Side-chain substitutions in a minibinder against an archease domain

The target was an archease domain-containing protein from unclassified Candidatus Bathyarchaeota.

Target sequence: MTGYDYPPGGPPADLLVEGKGNTLGEAVANVALGMLNAITPLKGICEREIYTVNADGIDLPSLVFNLLDEILFLNDSEGMTAKSLTVEIDEGKFRASAVGRGERFSAKTHETGIAVKAVTYHMMKIERTIEGYRVLVVFDT

Starting binder sequence: SEEEKEYRKEWREVMRAAIALYKSTDDEELKERALALIRLLQIFAQKGYLLEKKYGINLKNLTKEDVEKIKEIIKKEL

Predicted starting complex, target first:
């Protein structure tokens, strides 16, 4: 099923996110949404702004890492969130672009979840499945 | 911590530049060095803040001595 989830089995005190999608980009987008939802529950986020994030890598794991890191950076530095996120991945060139639709965090209107400090390679998994793609990422909290 | 955030900013800048160099150069020796730097940065994604602090390594101003230190650390970790 397309979407994100928080499966058990990750390191204690860290955040394990699973993303699934029909394409690799969709699966990665869902991992990013899971990360952002843990930081600020997405149900209270409106699609007021649109923004673009780009990333490059030398292989799929580094591409996924770098894209998630760009999204985390925007959240850390500018409070930018995403209610929805579309990710396009060029697997041959290891290049990604993401279009996010959300709004900037405001303590007056939004809930606070957990702090995510960093994307990690720990337990990272990028799998092609019969139903599409499955991506697992551990975030340091 | 503010130190970890500053490290991540530096890391991102160096990684972006290293990948750009890796993809754009026709010089095989330079391409190999860029790849080595990228691999170092990947290992440092989780431990680099502590290594930068512990060893006094500045990712924006790496010296030849710093690169040799990093290579030795990688040998021990791998």
């Amino acid at each position: 099923m397309t979407g994100y989830d928080y499966p058990p089995g990750g390191p204690p005190a860290d955040l394990l996110v699973e993303g699934k999608g029909n394409t690799l980009g969709e699966a990665v987008a869902n991992v990013a949404l899971g990360m952002l939802n843990a930081i600020t529950p997405l149900k209270g986020i409106c699609e007021r702004e649109i923004y673009t994030v780009n990333a490059d890598g030398i292989d799929l794991p580094s591409l996924v890492f770098n894209l998630l890191d760009e999204i985390l950076f925007l959240n850390d530095s500018e409070g930018m969130t995403a209610k929805s996120l579309t990710v396009e991945i060029d697997e041959g060139k290891f290049r990604a672009s993401a279009v996010g639709r959300g709004e900037r965090f405001s303590a007056k209107t939004h809930e606070t979840g957990i702090a995510v400090k960093a994307v990690t390679y720990h337990m990272m998994k990028i799998e092609r499945t019969i139903e599409g793609y499955r991506v697992l990422v551990v975030f340091d909290t | 911590s503010e130190e970890e955030k500053e490290y991540r900013k530096e890391w991102r800048e160096v990684m972006r530049a290293a990948i750009a160099l890796y993809k754009s150069t026709d010089d095989e020796e330079l391409k190999e060095r860029a790849l080595a730097l990228i691999r170092l940065l990947q290992i440092f994604a989780q431990k680099g803040y502590l290594l930068e602090k512990k060893y006094g390594i500045n990712l924006k101003n790496l010296t030849k001595e710093d690169v040799e230190k990093i290579k030795e650390i990688i040998k021990k970790e791998l």

All structures and effects on binding described here were computed by a prediction model, not measured in a laboratory.

1. The starting binder, the first template, received lysine in place of Gln42 and asparagine in place of Gln46, both in helix 2. Gln42 had rested against target Tyr121, while Gln46 had grazed target Tyr121 and His122. Predicted binding was greatly reduced. No reliable complex emerged, perhaps because the added charge or the shorter amide suited this aromatic patch poorly.

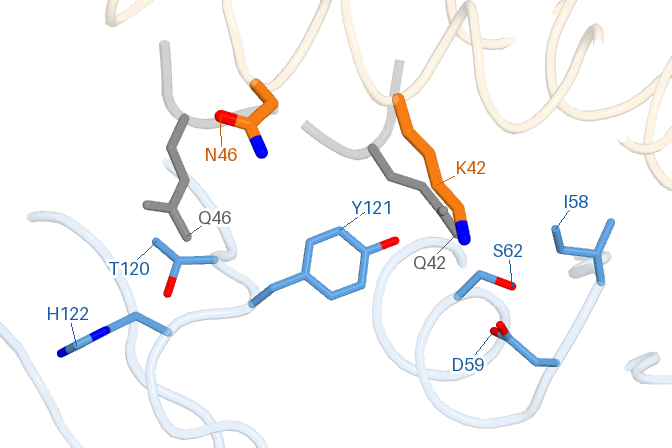
Lysine and asparagine in place of Gln42 and Gln46, overlaid on the template pose, with old side chains gray, new ones orange and target residues, including Tyr121 and His122, blue. The close-ups each come from a single predicted structure, whose polar contacts are dashed; a bond that most other predictions lack is treated as absent in the text.

2. Helix 1 took methionine in place of Arg12, valine in place of Ile19 and arginine in place of Lys23. On the target, Arg12 had paired with Asp69, Ile19 had covered Asp56 and Gly57, and Lys23 had bonded to Asp56 and nearby backbone. The design was predicted to bind far more weakly. Its placement was uncertain, and removal of the positive charge at position 12 was one plausible cause.

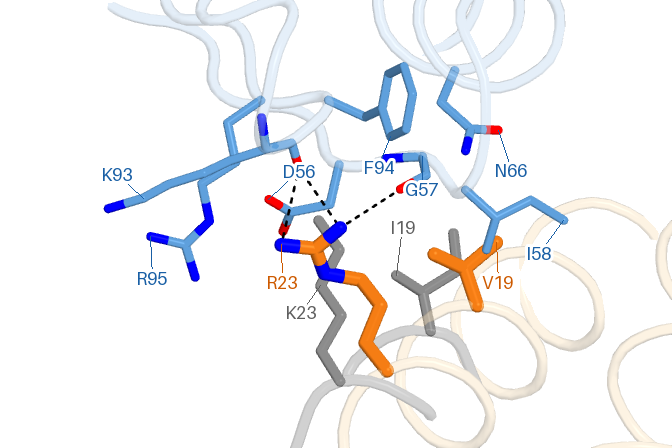
Arginine and valine in place of Lys23 and Ile19, near target Asp56, Gly57 and Lys93.

3. This design carried alanine in place of Lys23, glutamate in place of Ile38 and tryptophan in place of Arg39. Lys23 and Arg39 had formed salt bridges with target Asp56 and Asp59, and Ile38 had touched target Ile58. Predicted binding was sharply reduced, leaving no dependable pose. Removing two positive charges and adding a negative one probably suited this acidic stretch badly.

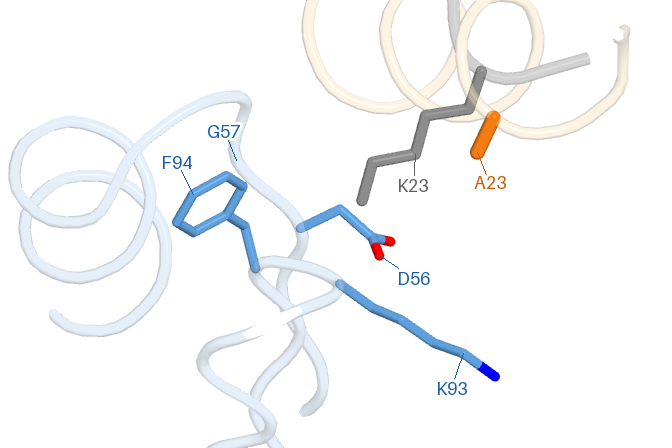
Alanine in place of Lys23, overlaid on the template pose beside target Asp56, Gly57, Lys93 and Phe94.

4. Isoleucine in place of Arg16 and glycine in place of Arg39 altered the salt-bridge partners of target Glu70 and Asp59. Much weaker binding was predicted, and the binder could not be placed with confidence. Neither new residue could pair with a carboxylate, and glycine may also have loosened helix 2.

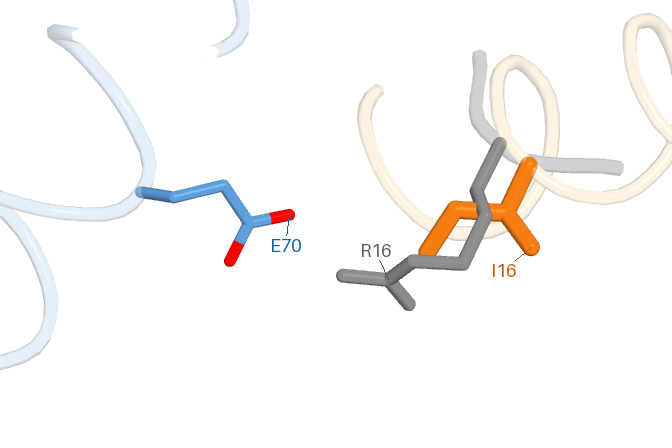
Isoleucine in place of Arg16, overlaid on the template pose beside target Glu70.

5. The substitutions were leucine in place of Met15, glutamate in place of Arg39 and methionine in place of Gln46. Arg39 had paired with target Asp59, whereas Met15 had only brushed target Asn66, and Gln46 target Tyr121 and His122. Predicted binding was strongly reduced. Without a trustworthy pose, repulsion between the new glutamate and target Asp59 remained a conjecture.

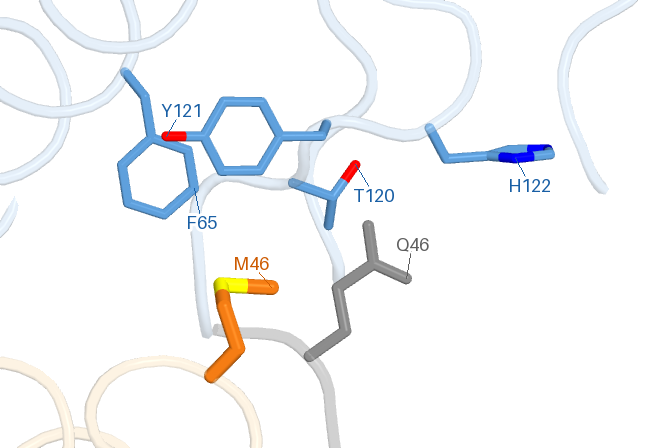
Methionine in place of Gln46, overlaid on the template pose near target Phe65, Tyr121 and His122.

6. Proline in place of Arg12, methionine in place of Arg16 and histidine in place of Arg39 changed the partners of target Asp69, Glu70 and Asp59. This binder was predicted to bind much more weakly and had no well-defined position. The lost charges were a likely factor, and proline may have distorted helix 1.

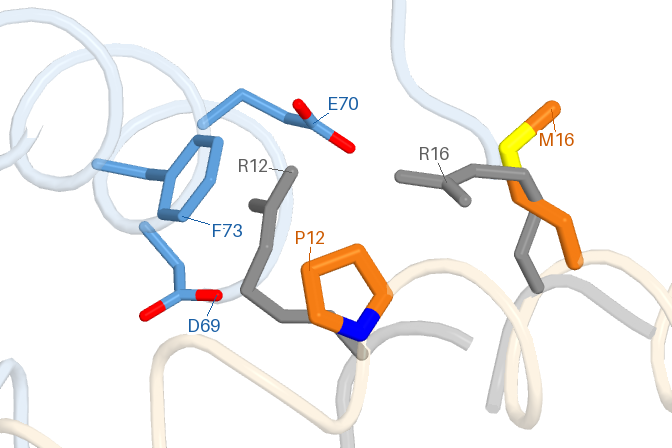
Proline and methionine in place of Arg12 and Arg16, overlaid on the template pose near target Asp69, Glu70 and Phe73.

7. Lysine in place of Arg12 was combined with methionine in place of Ala45. On the target, Arg12 had paired with Asp69 and lain against Glu70 and Phe73, while Ala45, in helix 2, had touched Phe65 and Tyr121. Predicted binding was greatly improved, and this design became the template. In a shifted pose, Lys12 bridged both target Asp69 and Glu70, and Met45 lay against target Phe65 and Asp69. Binder Arg8 gained salt bridges to target Asp69 and Asp76, while binder Trp11 left target Phe65 and binder Arg39 lost its bridge. Fuller charge pairing and a longer nonpolar side chain probably outweighed these losses, although neither substitution was tested alone.

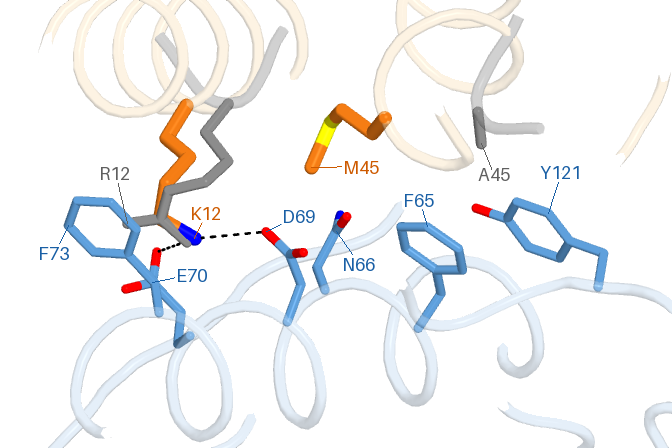
Lysine and methionine in place of Arg12 and Ala45, with target Phe65, Asp69, Glu70 and Phe73.

8. The new template received asparagine in place of Lys5, which had touched target Ser77 from helix 1, and methionine in place of Phe44, which had no lasting target contact. Predicted binding was reduced. Asn5 still touched target Ser77 and Met44 stayed off the interface, so the contacts did not explain the result.

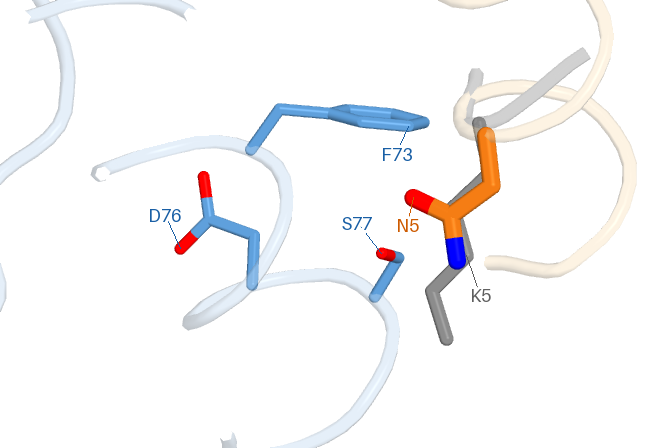
Asparagine in place of Lys5, near target Phe73, Asp76 and Ser77.

9. This design had arginine in place of Lys12, arginine in place of Tyr49 and asparagine in place of Lys53. Lys12 had bridged target Asp69 and Glu70, while Tyr49 and Lys53, in helix 2, had both engaged target Asp14 and Asp140. The prediction was for far weaker binding. Arg12 kept the bridge to Asp69 but not to Glu70, and Arg49 and Asn53 made no steady contact. Losses on either helix could have been responsible.

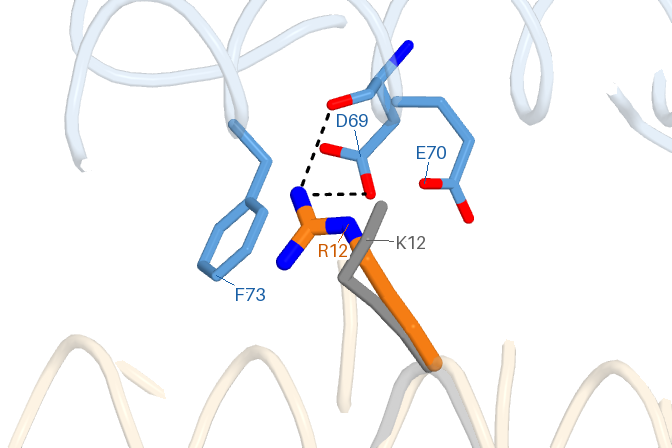
Arginine in place of Lys12, facing target Asp69, Glu70 and Phe73.

10. Alanine in place of Met45 came with phenylalanine in place of Lys64. Met45 had lain against target Phe65 and Asp69, whereas Lys64 sat off the interface in helix 3. Predicted binding was greatly reduced. Ala45 still reached target Phe65 and binder Trp11 returned to it, but binder Gln46 lost its hold on target Phe65 and Tyr121. Methionine may therefore have helped seat helix 2, though an effect of Phe64 was not excluded.

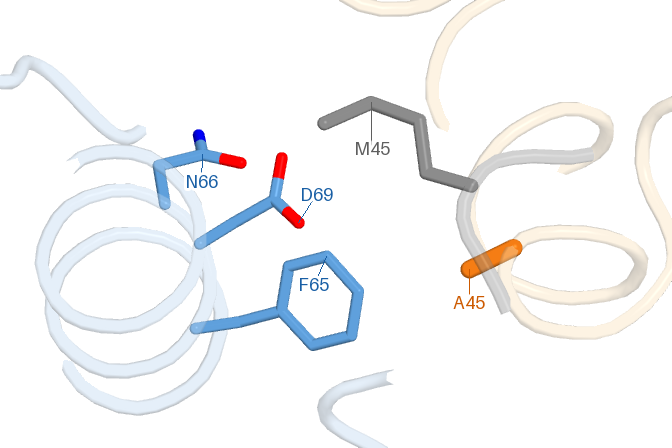
Alanine in place of Met45, facing target Phe65, Asn66 and Asp69.

11. The binder took tyrosine in place of Lys23 and methionine in place of Lys47. Lys23 had paired with target Asp56 and hydrogen-bonded to the target backbone at Gly57 and Lys93, as Lys47 had at Lys117. It was predicted to bind far more weakly. No credible arrangement was found, possibly because neither replacement could reproduce the bonding of an ammonium group.

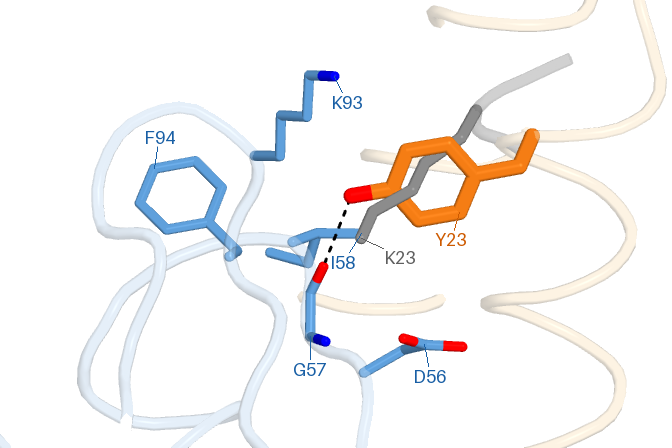
Tyrosine in place of Lys23, near target Asp56, Gly57 and Lys93.

12. Helix 1 received glutamate in place of Lys5 and aspartate in place of Arg8. On the target, Lys5 had touched Ser77, and Arg8 had bridged Asp69 and Asp76 while resting on Phe73. Predicted binding was severely reduced, and the pose became uncertain. Two charge reversals facing an acidic helix probably turned attraction into repulsion.

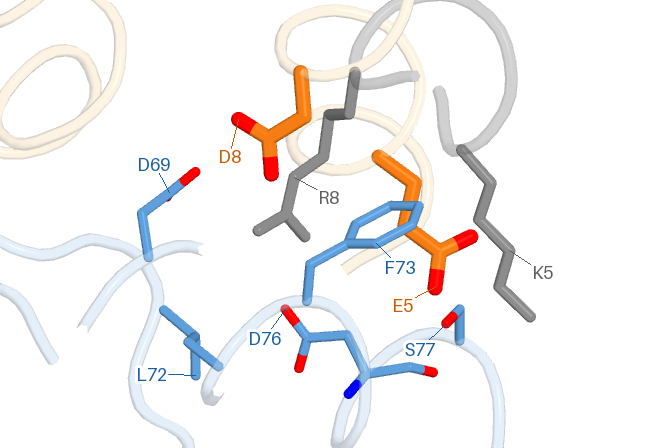
Aspartate and glutamate in place of Arg8 and Lys5, overlaid on the template pose near target Asp69, Phe73 and Asp76.

13. Asparagine in place of Lys5, the neighbour of target Ser77, was paired with leucine in place of Lys71, a helix 3 residue without steady target contact. The design was predicted to bind more tightly and became the template. Asn5 touched target Phe73 as well as Ser77. Because design 8 had shared Asn5 yet fared worse, the accompanying substitutions seemed to matter, and asparagine alone could not be credited.

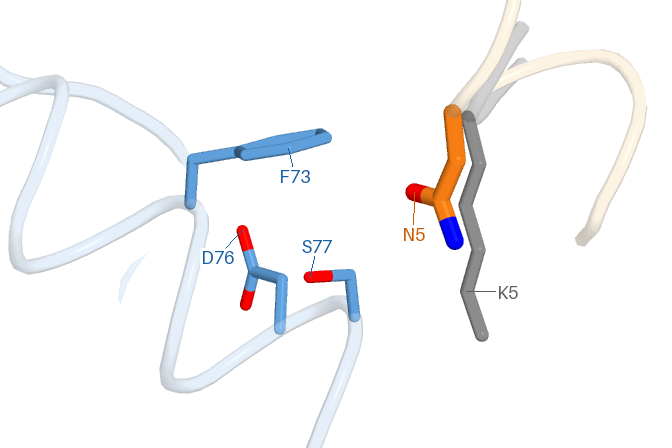
Asparagine in place of Lys5, beside target Phe73, Asp76 and Ser77.

14. Proline in place of Glu28 and isoleucine in place of Glu52, both in helix 2, accompanied phenylalanine in place of Leu59, in a binder loop. None of the old residues had consistently touched the target. Predicted binding was improved, making this design the template. The new residues also stayed off the interface, but binder Lys47 traded target Lys117 and Ala118 for a salt bridge with target Asp140. Binder Tyr49 settled against the two vacated residues and lost its hydrogen bond to target Asp14. The benefit was presumably indirect, perhaps through an adjustment of helix 2.

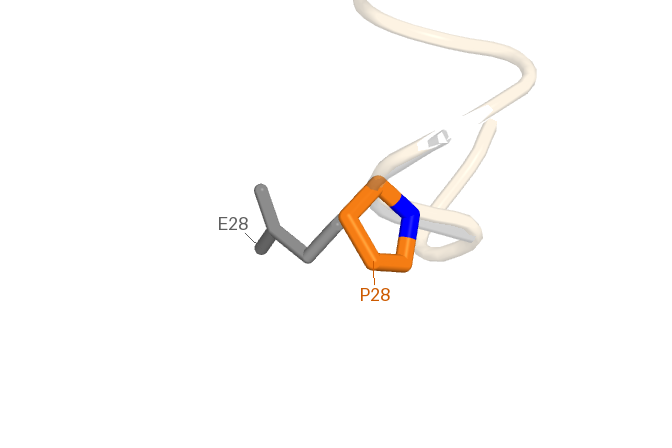
Proline in place of Glu28, with no target residue near enough to be drawn.

15. Helix 2 took valine in place of Arg39, which by then only skimmed target Ile58, and tyrosine in place of Met45, which had contacted target Phe65 and Asp69. A large reduction in predicted binding followed. Val39 made no steady contact, and Tyr45 hydrogen-bonded to target Asp69 but left Phe65. Binder Gln46 lost contacts with target Phe65, Thr120 and Tyr121, and new polar bonds from binder Lys12 and Lys23 did not compensate. Together with design 10, this suggested that flexible methionine fitted where alanine was too small and tyrosine too bulky.

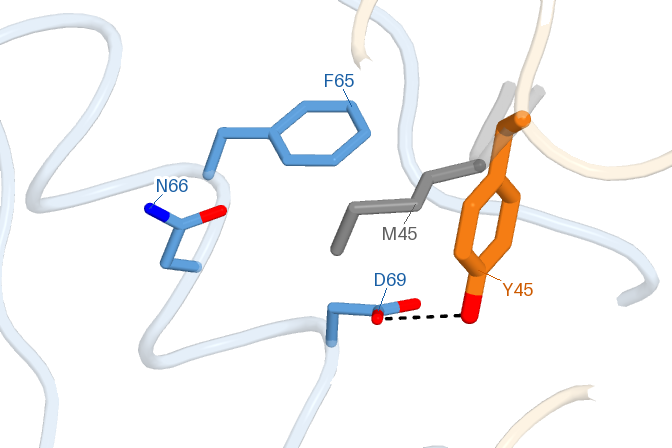
Tyrosine in place of Met45, facing target Phe65, Asn66 and Asp69.

16. The substitutions were tyrosine in place of Lys12 and phenylalanine in place of Tyr49. Lys12 had bridged target Asp69 and Glu70, while Tyr49 had lain on target Lys117 and Ala118 and hydrogen-bonded to target Asp140. Binding was predicted to be much weaker, with no reliable pose. Loss of the charge, the hydroxyl group or both was the likely cause.

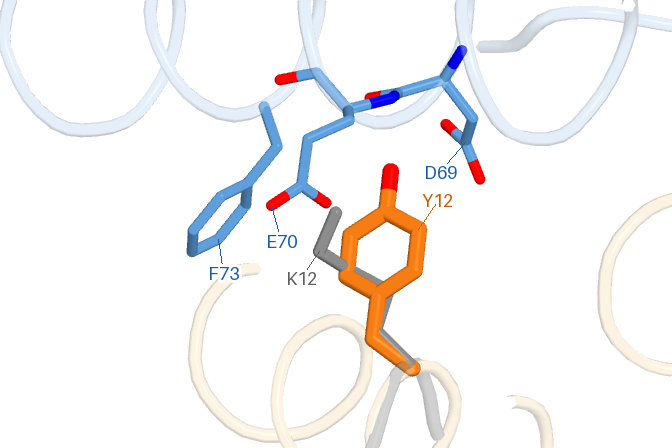
Tyrosine in place of Lys12, near target Asp69, Glu70 and Phe73.

17. Arginine in place of Lys12 was joined by glutamine in place of Ile19. Lys12 had paired with target Asp69 and Glu70, and Ile19 had covered target Asp56, Gly57 and Ile58. Predicted binding was greatly reduced, and the complex was poorly defined. Arginine may have paired less fully, as in design 9, and a polar amide may have suited target Ile58 poorly.

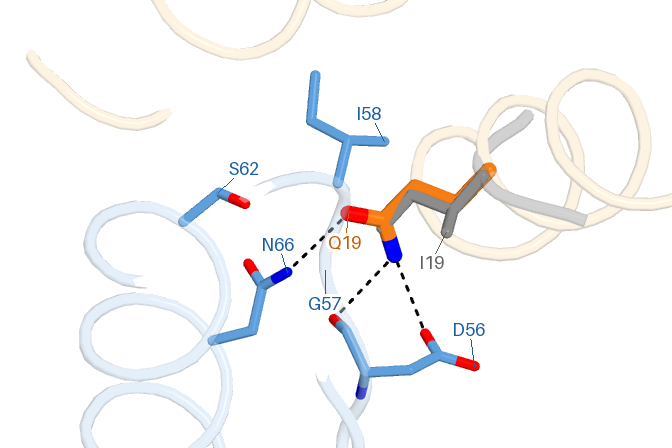
Glutamine in place of Ile19, near target Asp56, Gly57 and Ile58.

18. Helix 1 carried leucine in place of Arg8, phenylalanine in place of Tyr22 and glutamine in place of Lys23. On the target, Arg8 had bridged Asp69 and Asp76, Tyr22 had touched Ile58, and Lys23 had bonded to the backbone of Gly57 and Lys93. The design was predicted to bind far more weakly and could not be positioned reliably. Loss of the Arg8 salt bridges was a plausible reason, but was not separated from the other changes.

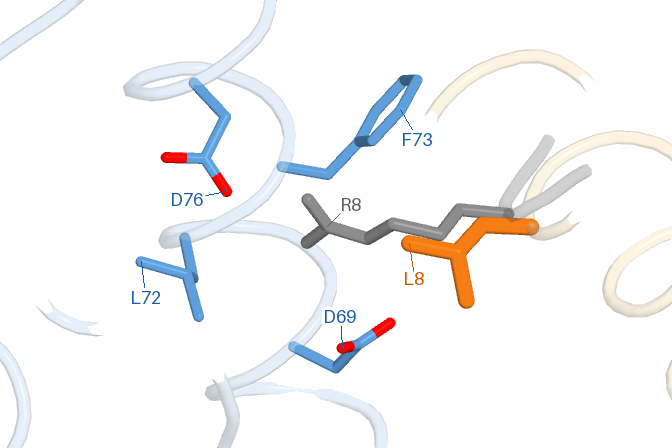
Leucine in place of Arg8, overlaid on the template pose near target Asp69, Phe73 and Asp76.

The best binder overall was design 14, which had accumulated Asn5, Lys12, Pro28, Met45, Ile52, Phe59 and Leu71. It was predicted to bind far more tightly than the starting binder, through a confidently modelled interface.

Final binder sequence: SEEENEYRKEWKEVMRAAIALYKSTDDPELKERALALIRLLQIFMQKGYLLIKKYGINFKNLTKEDVEKILEIIKKEL

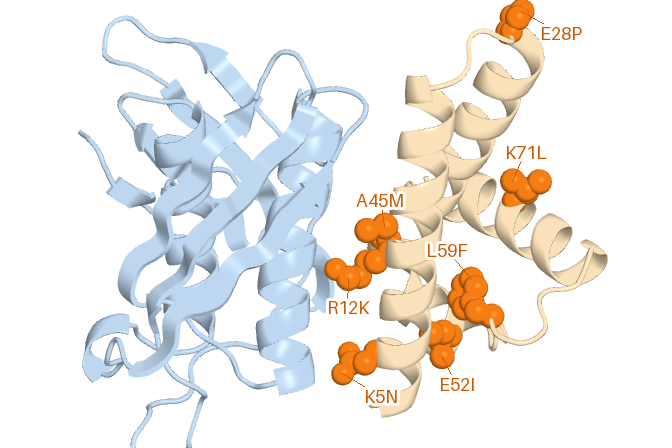
The whole final complex, with the target pale blue, the binder pale orange and the side chains that differ from the start as orange spheres.

The predictions favored a row of positive side chains on binder helix 1, namely Arg8, Lys12 and Arg16, facing target Asp69, Glu70 and Asp76. The first two also rested on target Phe73, and lysine appeared to pair more fully than arginine at position 12. Around target Ile58, the preferred design supplied nonpolar surface from binder Ile19, Tyr22 and Ile38, with binder Lys23 donating hydrogen bonds to the nearby target backbone. On helix 2, it placed a flexible, nonpolar Met45 against target Phe65, the amides of Gln42 and Gln46 at target Tyr121, and the charge of Lys47 and the hydroxyl of Tyr49 at target Asp140. Changes outside the interface could also help.

Because substitutions always came in groups, these assignments remained inferences. The predictions disfavored designs that removed or reversed the positive charges at binder positions 8, 12, 16 and 23, put polar residues at 19 or 38, used a very small or an aromatic residue at 45, or replaced Gln42, Gln46 or Tyr49.